Student: The target is an HK97 gp10 family phage protein from Deinococcus.

Target sequence: MIEFDMRALTDALVKLEGVCDETPQIAAQARAEALGHMIIGSEANIYQTPKGKYVRTGHYRQGLDARSRSTKNTATVTVRNDVDYAAAIEGGRDGLSFAMLQVMAMMRQNPHEPFTLGRSGVNWTIAGPIVIGAQVFAARRMQELFAEKVRAALR

Starting binder: KKFFFFYSLQIKEKKKGGKKKLYATVLIDFRATIIATALSYAVDGDDEEDDILFSKMAKKLSKLNR

Backbone model:
């Protein structure tokens, strides 16, 4: 039997407080990786599929952006696309809501891989959830980074 | 040890300066993770007695959230 030791609890809390000092770095790293995730996702959903008149100019990719913010205990990542038609590409003409696409993205076994539902043909019938995929990836990635630092601190 | 994270996902389309923009935000609150992890370390390997102990730990952890 391992006896409870208030010193061990106190030491753990001090170390965990120290991990939260690294919240800005966690947010910044997840931001950078989410931008890369969107670039790869744009290739999977748009640029490596059969022609789609709207996206072959590189205009969609140029609109991709990611930003981060942090407080003492929180990390925030915002991913976005500034082009006017980004929402149309994201949801497609299938009628899938953004909420449904987020649930689908969260249920995937590996959010590190780009999220794609297949080819978006000439009428953009199929959703291209590039921004949603990166949003869910950023959530998972920040969790991974924090968990790694916690494990290192408590070793 | 397993981690329990609290986070929110928001996605919206906003019109800004005459242009429509798609934003998706994720916010993670690490405070709940700190609490759960500390409790996991405090009770690991102690299986038989401890409503009192757990109550003491919960009280200490609530001070940390201030």
């Amino acid at each position: 039997m391992i006896e409870f030791d208030m010193r061990a609890l106190t030491d753990a809390l001090v170390k965990l407080e120290g991990v939260c000092d690294e919240t800005p770095q966690i947010a910044a790293q997840a931001r950078a990786e989410a931008l890369g995730h969107m670039i790869i996702g744009s290739e999977a959903n748009i640029y490596q599929t059969p022609k789609g008149k709207y996206v072959r100019t590189g205009h969609y990719r140029q609109g991709l952006d990611a930003r981060s913010r942090s407080t003492k205990n929180t990390a925030t990542v915002t991913v976005r696309n500034d082009v006017d038609y980004a929402a149309a590409i994201e949801g497609g003409r299938d009628g899938l809501s953004f909420a449904m696409l987020q649930v689908m993205a969260m249920m995937r076994q590996n959010p590190h891989e780009p999220f794609t539902l297949g080819r978006s043909g000439v009428n953009w019938t199929i959703a291209g959830p590039i921004v949603i995929g990166a949003q869910v990836f950023a959530a998972r990635r920040m969790q991974e980074l924090f968990a790694e630092k916690v494990r290192a601190a408590l070793r | 040890k397993k981690f329990f994270f609290f986070y929110s996902l928001q996605i919206k389309e906003k019109k800004k300066g005459g242009k429509k923009k798609l934003y998706a935000t994720v916010l993670i609150d690490f405070r709940a993770t700190i609490i759960a992890t500390a409790l996991s370390y405090a009770v690991d390997g102690d299986d038989e007695e401890d409503d009192i102990l757990f109550s003491k730990m919960a009280k200490k952890l609530s001070k940390l959230n201030r």

Tutor: All structures and binding effects here are predictions, so experiments could show otherwise.

Student: Would threonine in place of the binder's Val26 hurt its grip?

Tutor: No, predicted binding holds steady. Similar in size to valine, threonine keeps the second strand's backbone hydrogen bond to target Val77 and trades contact with Met142 for Ala138. The starting binder remains the parent sequence, which only a better mutant replaces.

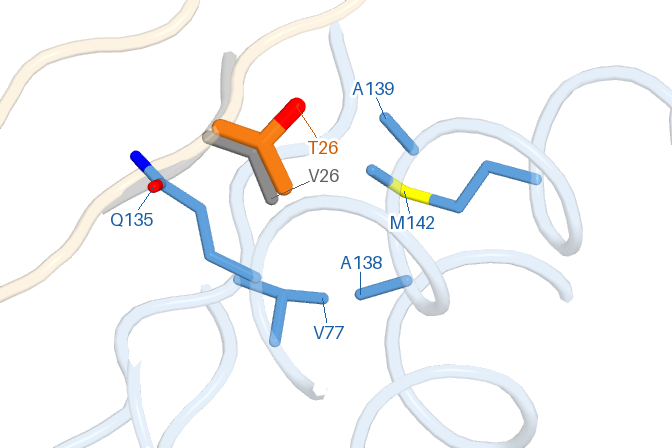
Threonine in place of Val26 near target Val77, Ala138 and Met142, with the old side chain gray, the new orange and target residues blue. Each close-up shows one of several predicted models, with close polar atoms joined by dashes; the text follows the consensus of the predictions, so the two can differ.

Student: Before I order isoleucine in place of Ala42, does it hurt binding?

Tutor: No, it's predicted to be neutral. In this pose, neither residue makes lasting contact with the target from the binder's first helix.

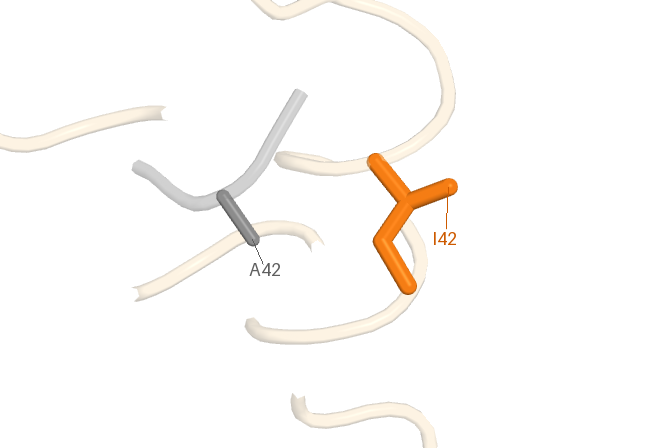
Isoleucine in place of Ala42, with the old binder overlaid on the new pose.

Student: Would phenylalanine in place of Leu9, with asparagine in place of Thr25, raise or lower binding?

Tutor: Neither is expected. On the first strand, phenylalanine adds contacts with target Met106, Val136 and Ala139, while asparagine on the second loses the hydrogen bond to target Thr78. The effects may cancel.

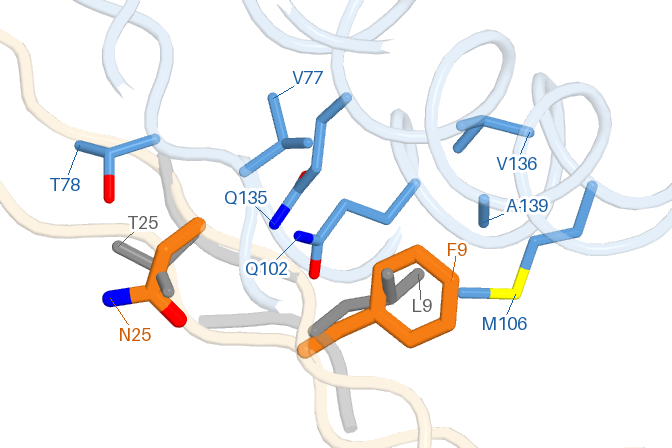
Phenylalanine in place of Leu9 and asparagine in place of Thr25, near target Thr78, Met106 and Gln135.

Student: Would leucine in place of Gln10 loosen the grip?

Tutor: No, modelled binding stays level. This first-strand position bonds to target Gln135 through its backbone, which leucine also does.

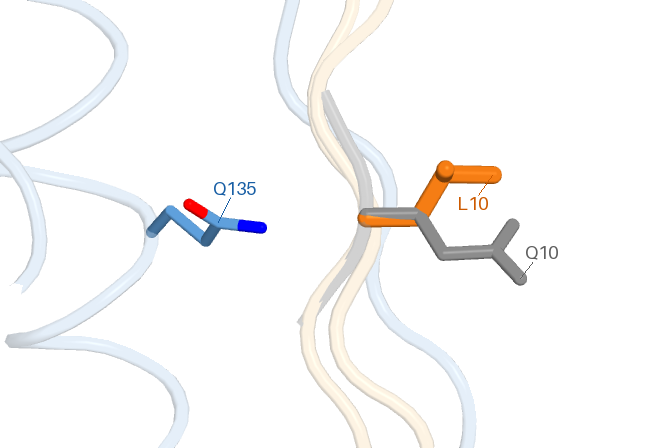
Leucine in place of Gln10, beside target Gln135.

Student: Does asparagine in place of Phe3 hurt?

Tutor: No, the prediction is essentially neutral. This loop position loses its contacts with target Ala147 and Val150, apparently at little cost.

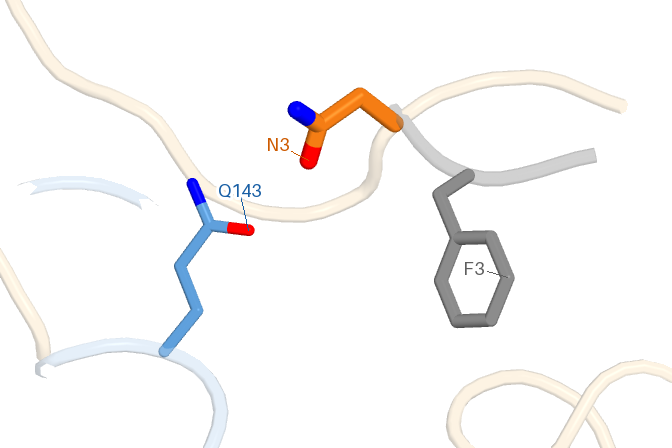
Asparagine in place of Phe3, overlaid near target Gln143.

Student: Would isoleucine in place of Phe54 raise or lower binding?

Tutor: Raise it, the predictions say, so this becomes the parent sequence. Neither residue steadily touches the target from the second helix, but binder Leu39 now meets target Phe4 and Leu9. The smaller side chain may let the helices settle differently.

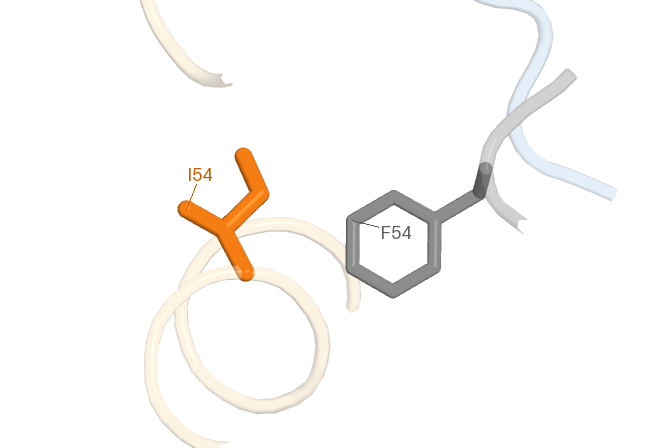
Isoleucine in place of Phe54, with the old binder overlaid on the new pose.

Student: Would glycine in place of Ala42 hurt the grip?

Tutor: Yes, it weakens predicted binding. In the new parent sequence, Ala42 rests against target Ala8 and Leu9 and forms a backbone hydrogen bond with Asp5. Glycine loses all this, plausibly because it lacks the methyl group and loosens the helix.

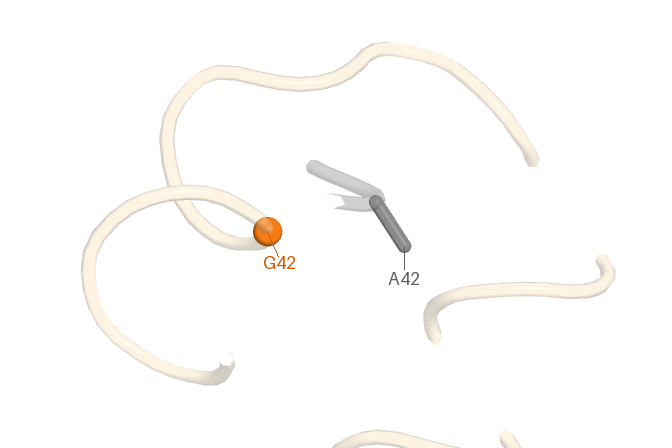
Glycine in place of Ala42, with the binders overlaid.

Student: Before I order serine in place of Leu39, does binding suffer?

Tutor: Yes, it's expected to. Leucine on the first helix covers target Phe4 and Leu9, and serine loses both, probably being too short and polar for that greasy patch.

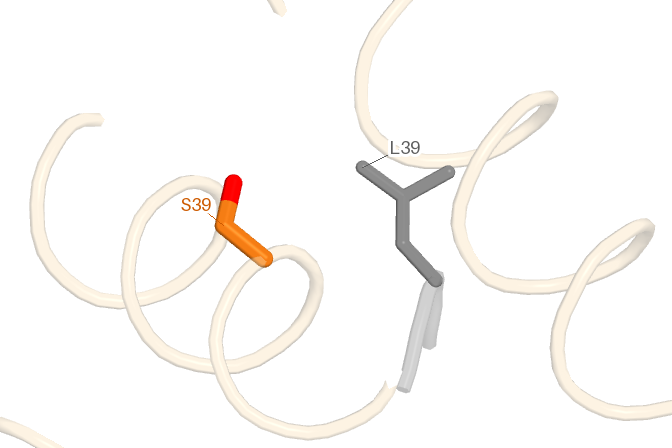
Serine in place of Leu39, with the binders overlaid.

Student: Would tyrosine in place of Leu22, with methionine in place of Leu27, raise or lower binding?

Tutor: Neither, by prediction. Both sit on the second strand. Tyrosine keeps leucine's packing and hydrogen-bonds to target Glu90, but loses the backbone bond to Asn81. Methionine lies against target Thr74 and Thr76.

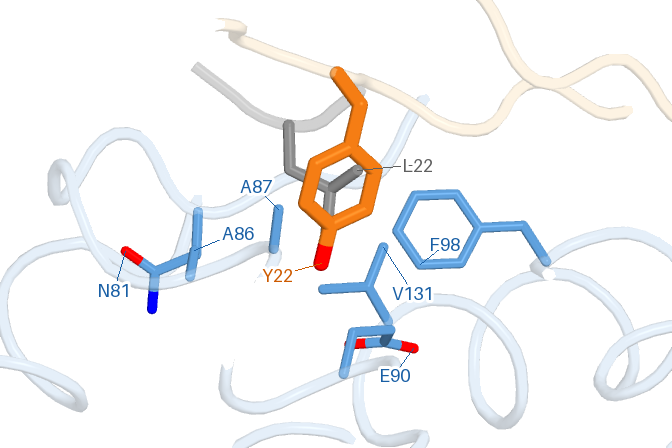
Tyrosine in place of Leu22, among target Asn81, Glu90 and Phe98.

Student: Would aspartate in place of Leu22, with leucine in place of Thr25, hurt the grip?

Tutor: Yes, predicted binding falls sharply. Aspartate keeps target Phe98 but loses Ala86, Glu90, Val131 and the Asn81 bond. A negative charge probably suits this largely nonpolar pocket beside Glu90 poorly. However, binder position 25 also loses its hydrogen bond to target Thr78, so the blame can't be assigned.

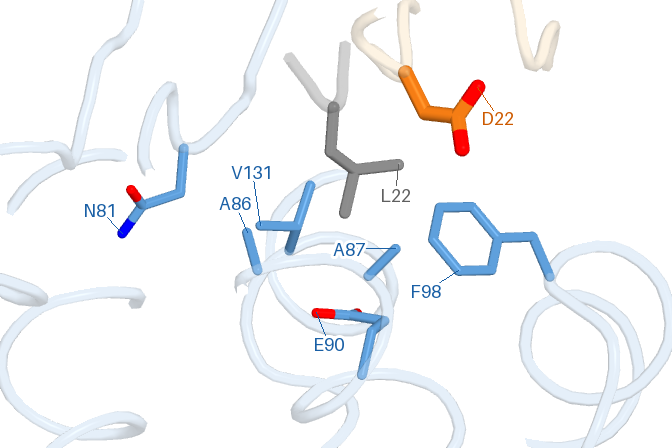
Aspartate in place of Leu22, among target Glu90, Phe98 and Val131.

Student: Does lysine in place of Leu22, with glutamate in place of Val26, hurt?

Tutor: Yes, computed binding suffers badly. No reliable arrangement of the complex emerges, so there are no new contacts to read. Putting charges at two hydrophobic sites is a plausible cause.

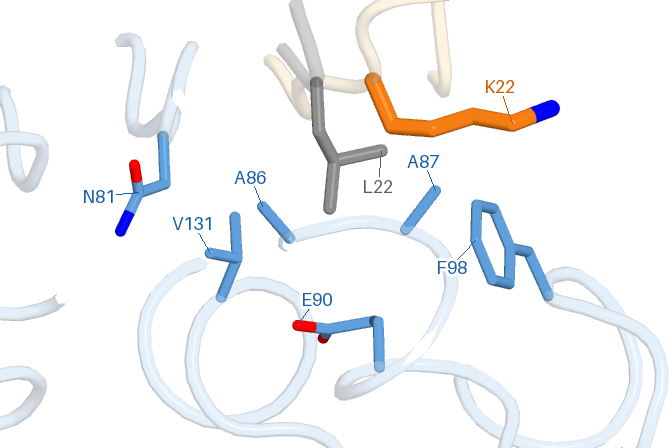
Lysine in place of Leu22, with target Glu90, Phe98 and Val131.

Student: Would asparagine in place of Val43, with glutamine in place of Met57, raise or lower binding?

Tutor: It's expected to stay about the same. Both positions, in a loop and the second helix respectively, let go of target Phe4. The contacts don't explain why that is tolerated.

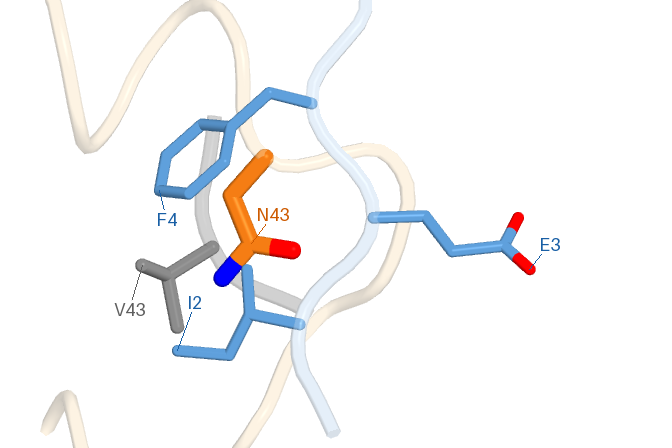
Asparagine in place of Val43, near target Ile2, Glu3 and Phe4.

Student: Would tyrosine in place of Phe5, with histidine in place of Lys21, loosen the grip?

Tutor: Yes, modelled binding weakens. In the loop, tyrosine hydrogen-bonds to target Gln143 but leaves Phe146. On the second strand, histidine relieves a like-charge pairing with target Arg80 and bonds to Asp82. Lost packing, including binder Leu39 against target Leu9, may outweigh these polar gains.

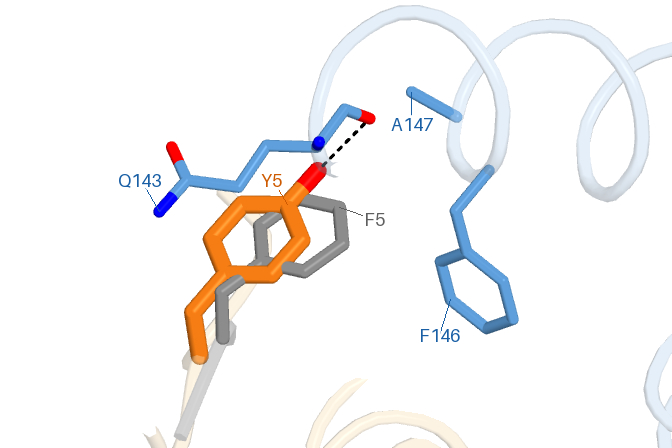
Tyrosine in place of Phe5, near target Gln143 and Phe146.

Student: Before I order tryptophan in place of Val26, does it hurt?

Tutor: Yes, predicted binding suffers. The backbone bond to target Val77 survives, but packing shifts from Val77 and Ala138 toward Gln143, and binder Tyr7 loses target Ala139. The ring is probably too bulky.

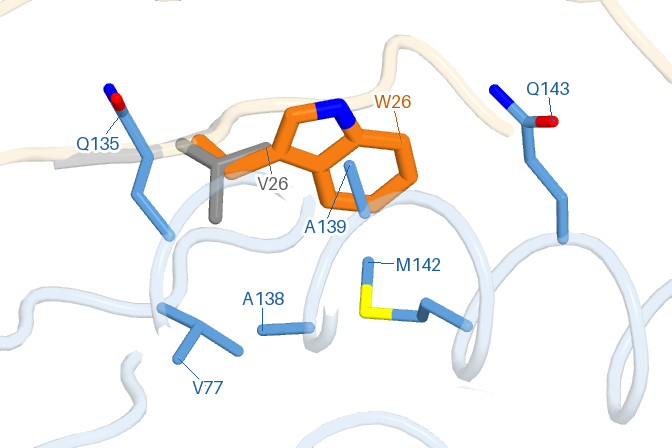
Tryptophan in place of Val26, among target Val77, Ala139 and Gln143.

Student: Would proline in place of Val26 raise or lower binding?

Tutor: Lower it, by prediction. A backbone bond to target Val77 remains, but binder Thr25 loses its bond to target Gln135, and binder Tyr7 again leaves target Ala139. Proline's rigid ring may distort the strand.

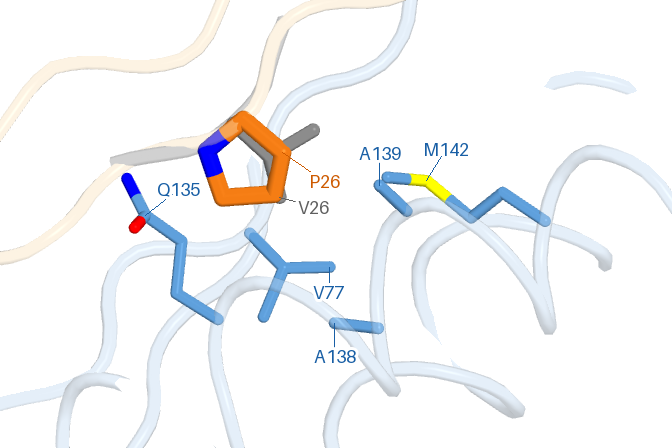
Proline in place of Val26, among target Val77, Gln135 and Met142.

Student: Would asparagine in place of Glu13 hurt the grip?

Tutor: No, it improves predicted binding and joins the parent sequence. Both residues touch target Ala87 from the first strand, so the contacts offer little explanation. Removing a negative charge might help, since target Asp84 and Glu90 flank that spot.

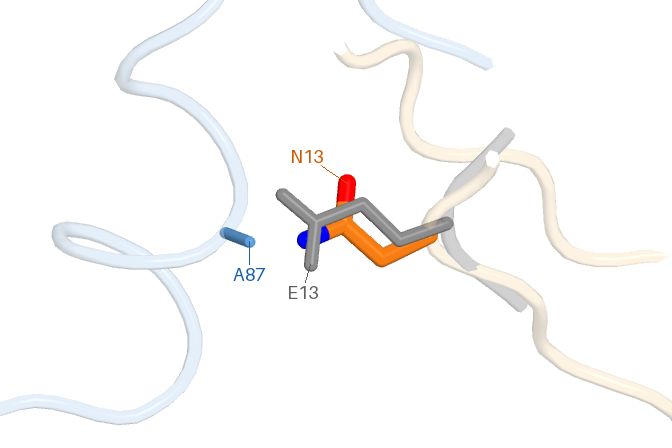
Asparagine in place of Glu13, beside target Ala87.

Student: Does asparagine in place of Val43 hurt on its own?

Tutor: Yes, computed binding drops steeply. Valine nestles against target Ile2 and Phe4, which polar asparagine only grazes, and binder Asp50 and Met57 lose that patch too. This change is tolerated alongside Gln57 in the previous parent sequence, so its cost seems to depend on context.

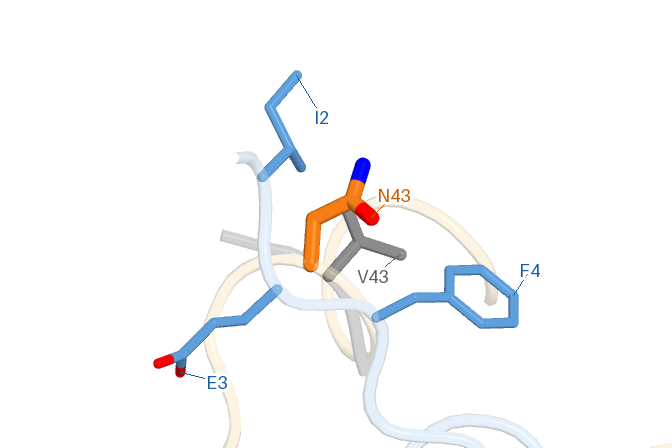
Asparagine in place of Val43, overlaid near target Ile2 and Phe4.

Student: Would isoleucine in place of Phe3, with valine in place of Ile28, raise or lower binding?

Tutor: It's expected to rise, and both changes are kept. Isoleucine retains target Ala147, Val150 and Arg151 and adds Phe146. On the second strand, valine stops packing against target Ala75 but keeps their backbone bond and the Met142 contact. The fit may be snugger, though neither change can be credited alone.

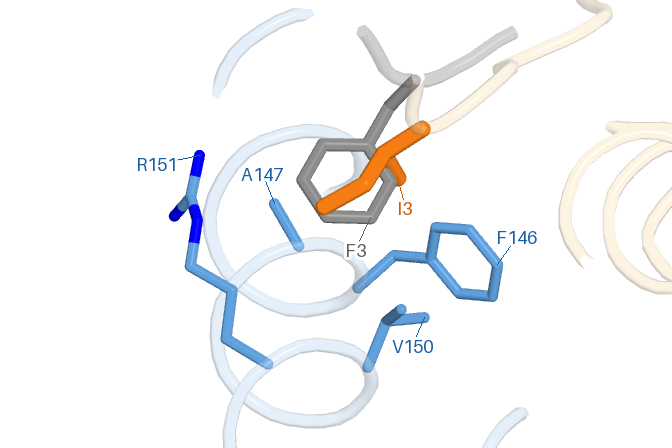
Isoleucine in place of Phe3, against target Phe146, Ala147, Val150 and Arg151.

Student: Would phenylalanine in place of Asn13, with glutamate in place of Leu53, hurt the grip?

Tutor: Yes, predicted binding weakens. Phenylalanine presses on target Ala87 and Phe98, which asparagine only brushes, but binder Leu22 loses target Ala86. Glutamate on the second helix still touches target Ile2, setting a charge against a hydrophobic residue. Either change could be responsible.

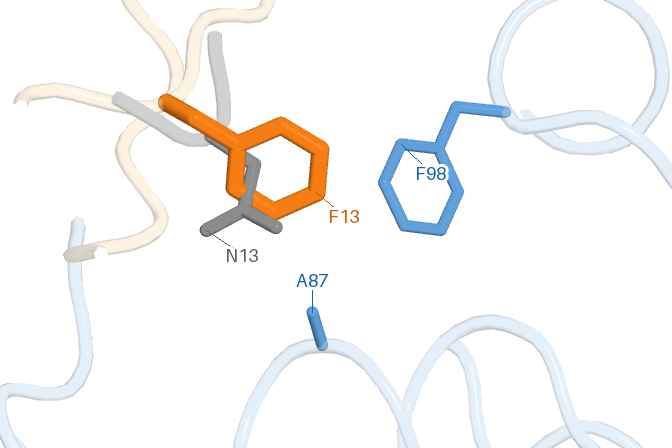
Phenylalanine in place of Asn13, near target Ala87 and Phe98.

Student: Which design is best overall?

Tutor: The one carrying Ile3, Asn13, Val28 and Ile54. It is predicted to bind far better than the start, with a confidently modelled interface.

Its sequence: KKIFFFYSLQIKNKKKGGKKKLYATVLVDFRATIIATALSYAVDGDDEEDDILISKMAKKLSKLNR

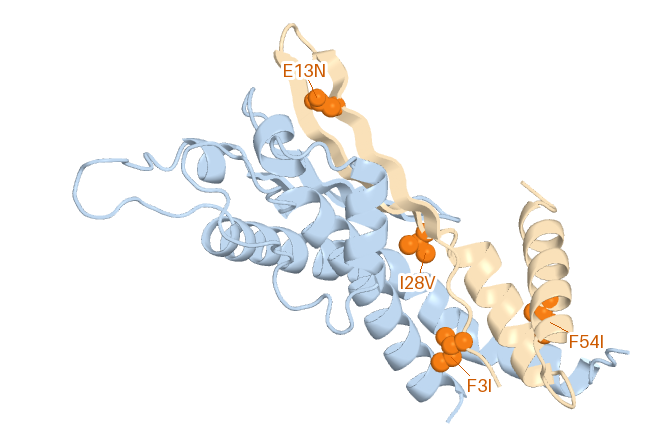
The whole complex, with the target pale blue, the binder pale orange and the changed side chains as orange spheres.

Student: So what does this target want from a binder?

Tutor: The predictions favor a strand whose positions 22, 24, 26 and 28 pair with the backbone of target Asn81, Val79, Val77 and Ala75. Binder position 22 suits leucine or tyrosine, and 26 a compact, branched residue such as valine or threonine.

They also favor hydrophobic cover on two patches. Binder Ile3, Phe5, Phe30 and Ile34 gather around target Phe146, while binder Leu39, Ala42 and Val43 cover target Ile2, Phe4 and Leu9. Isoleucine is preferred to phenylalanine at binder position 54, and asparagine to glutamate at 13.

They argue against tryptophan or proline at 26, serine at 39, glycine at 42 and, in at least one context, asparagine at 43. The paired changes also suggest avoiding charges at 22, 26 and 53, and not trading hydrophobic packing for extra hydrogen bonds.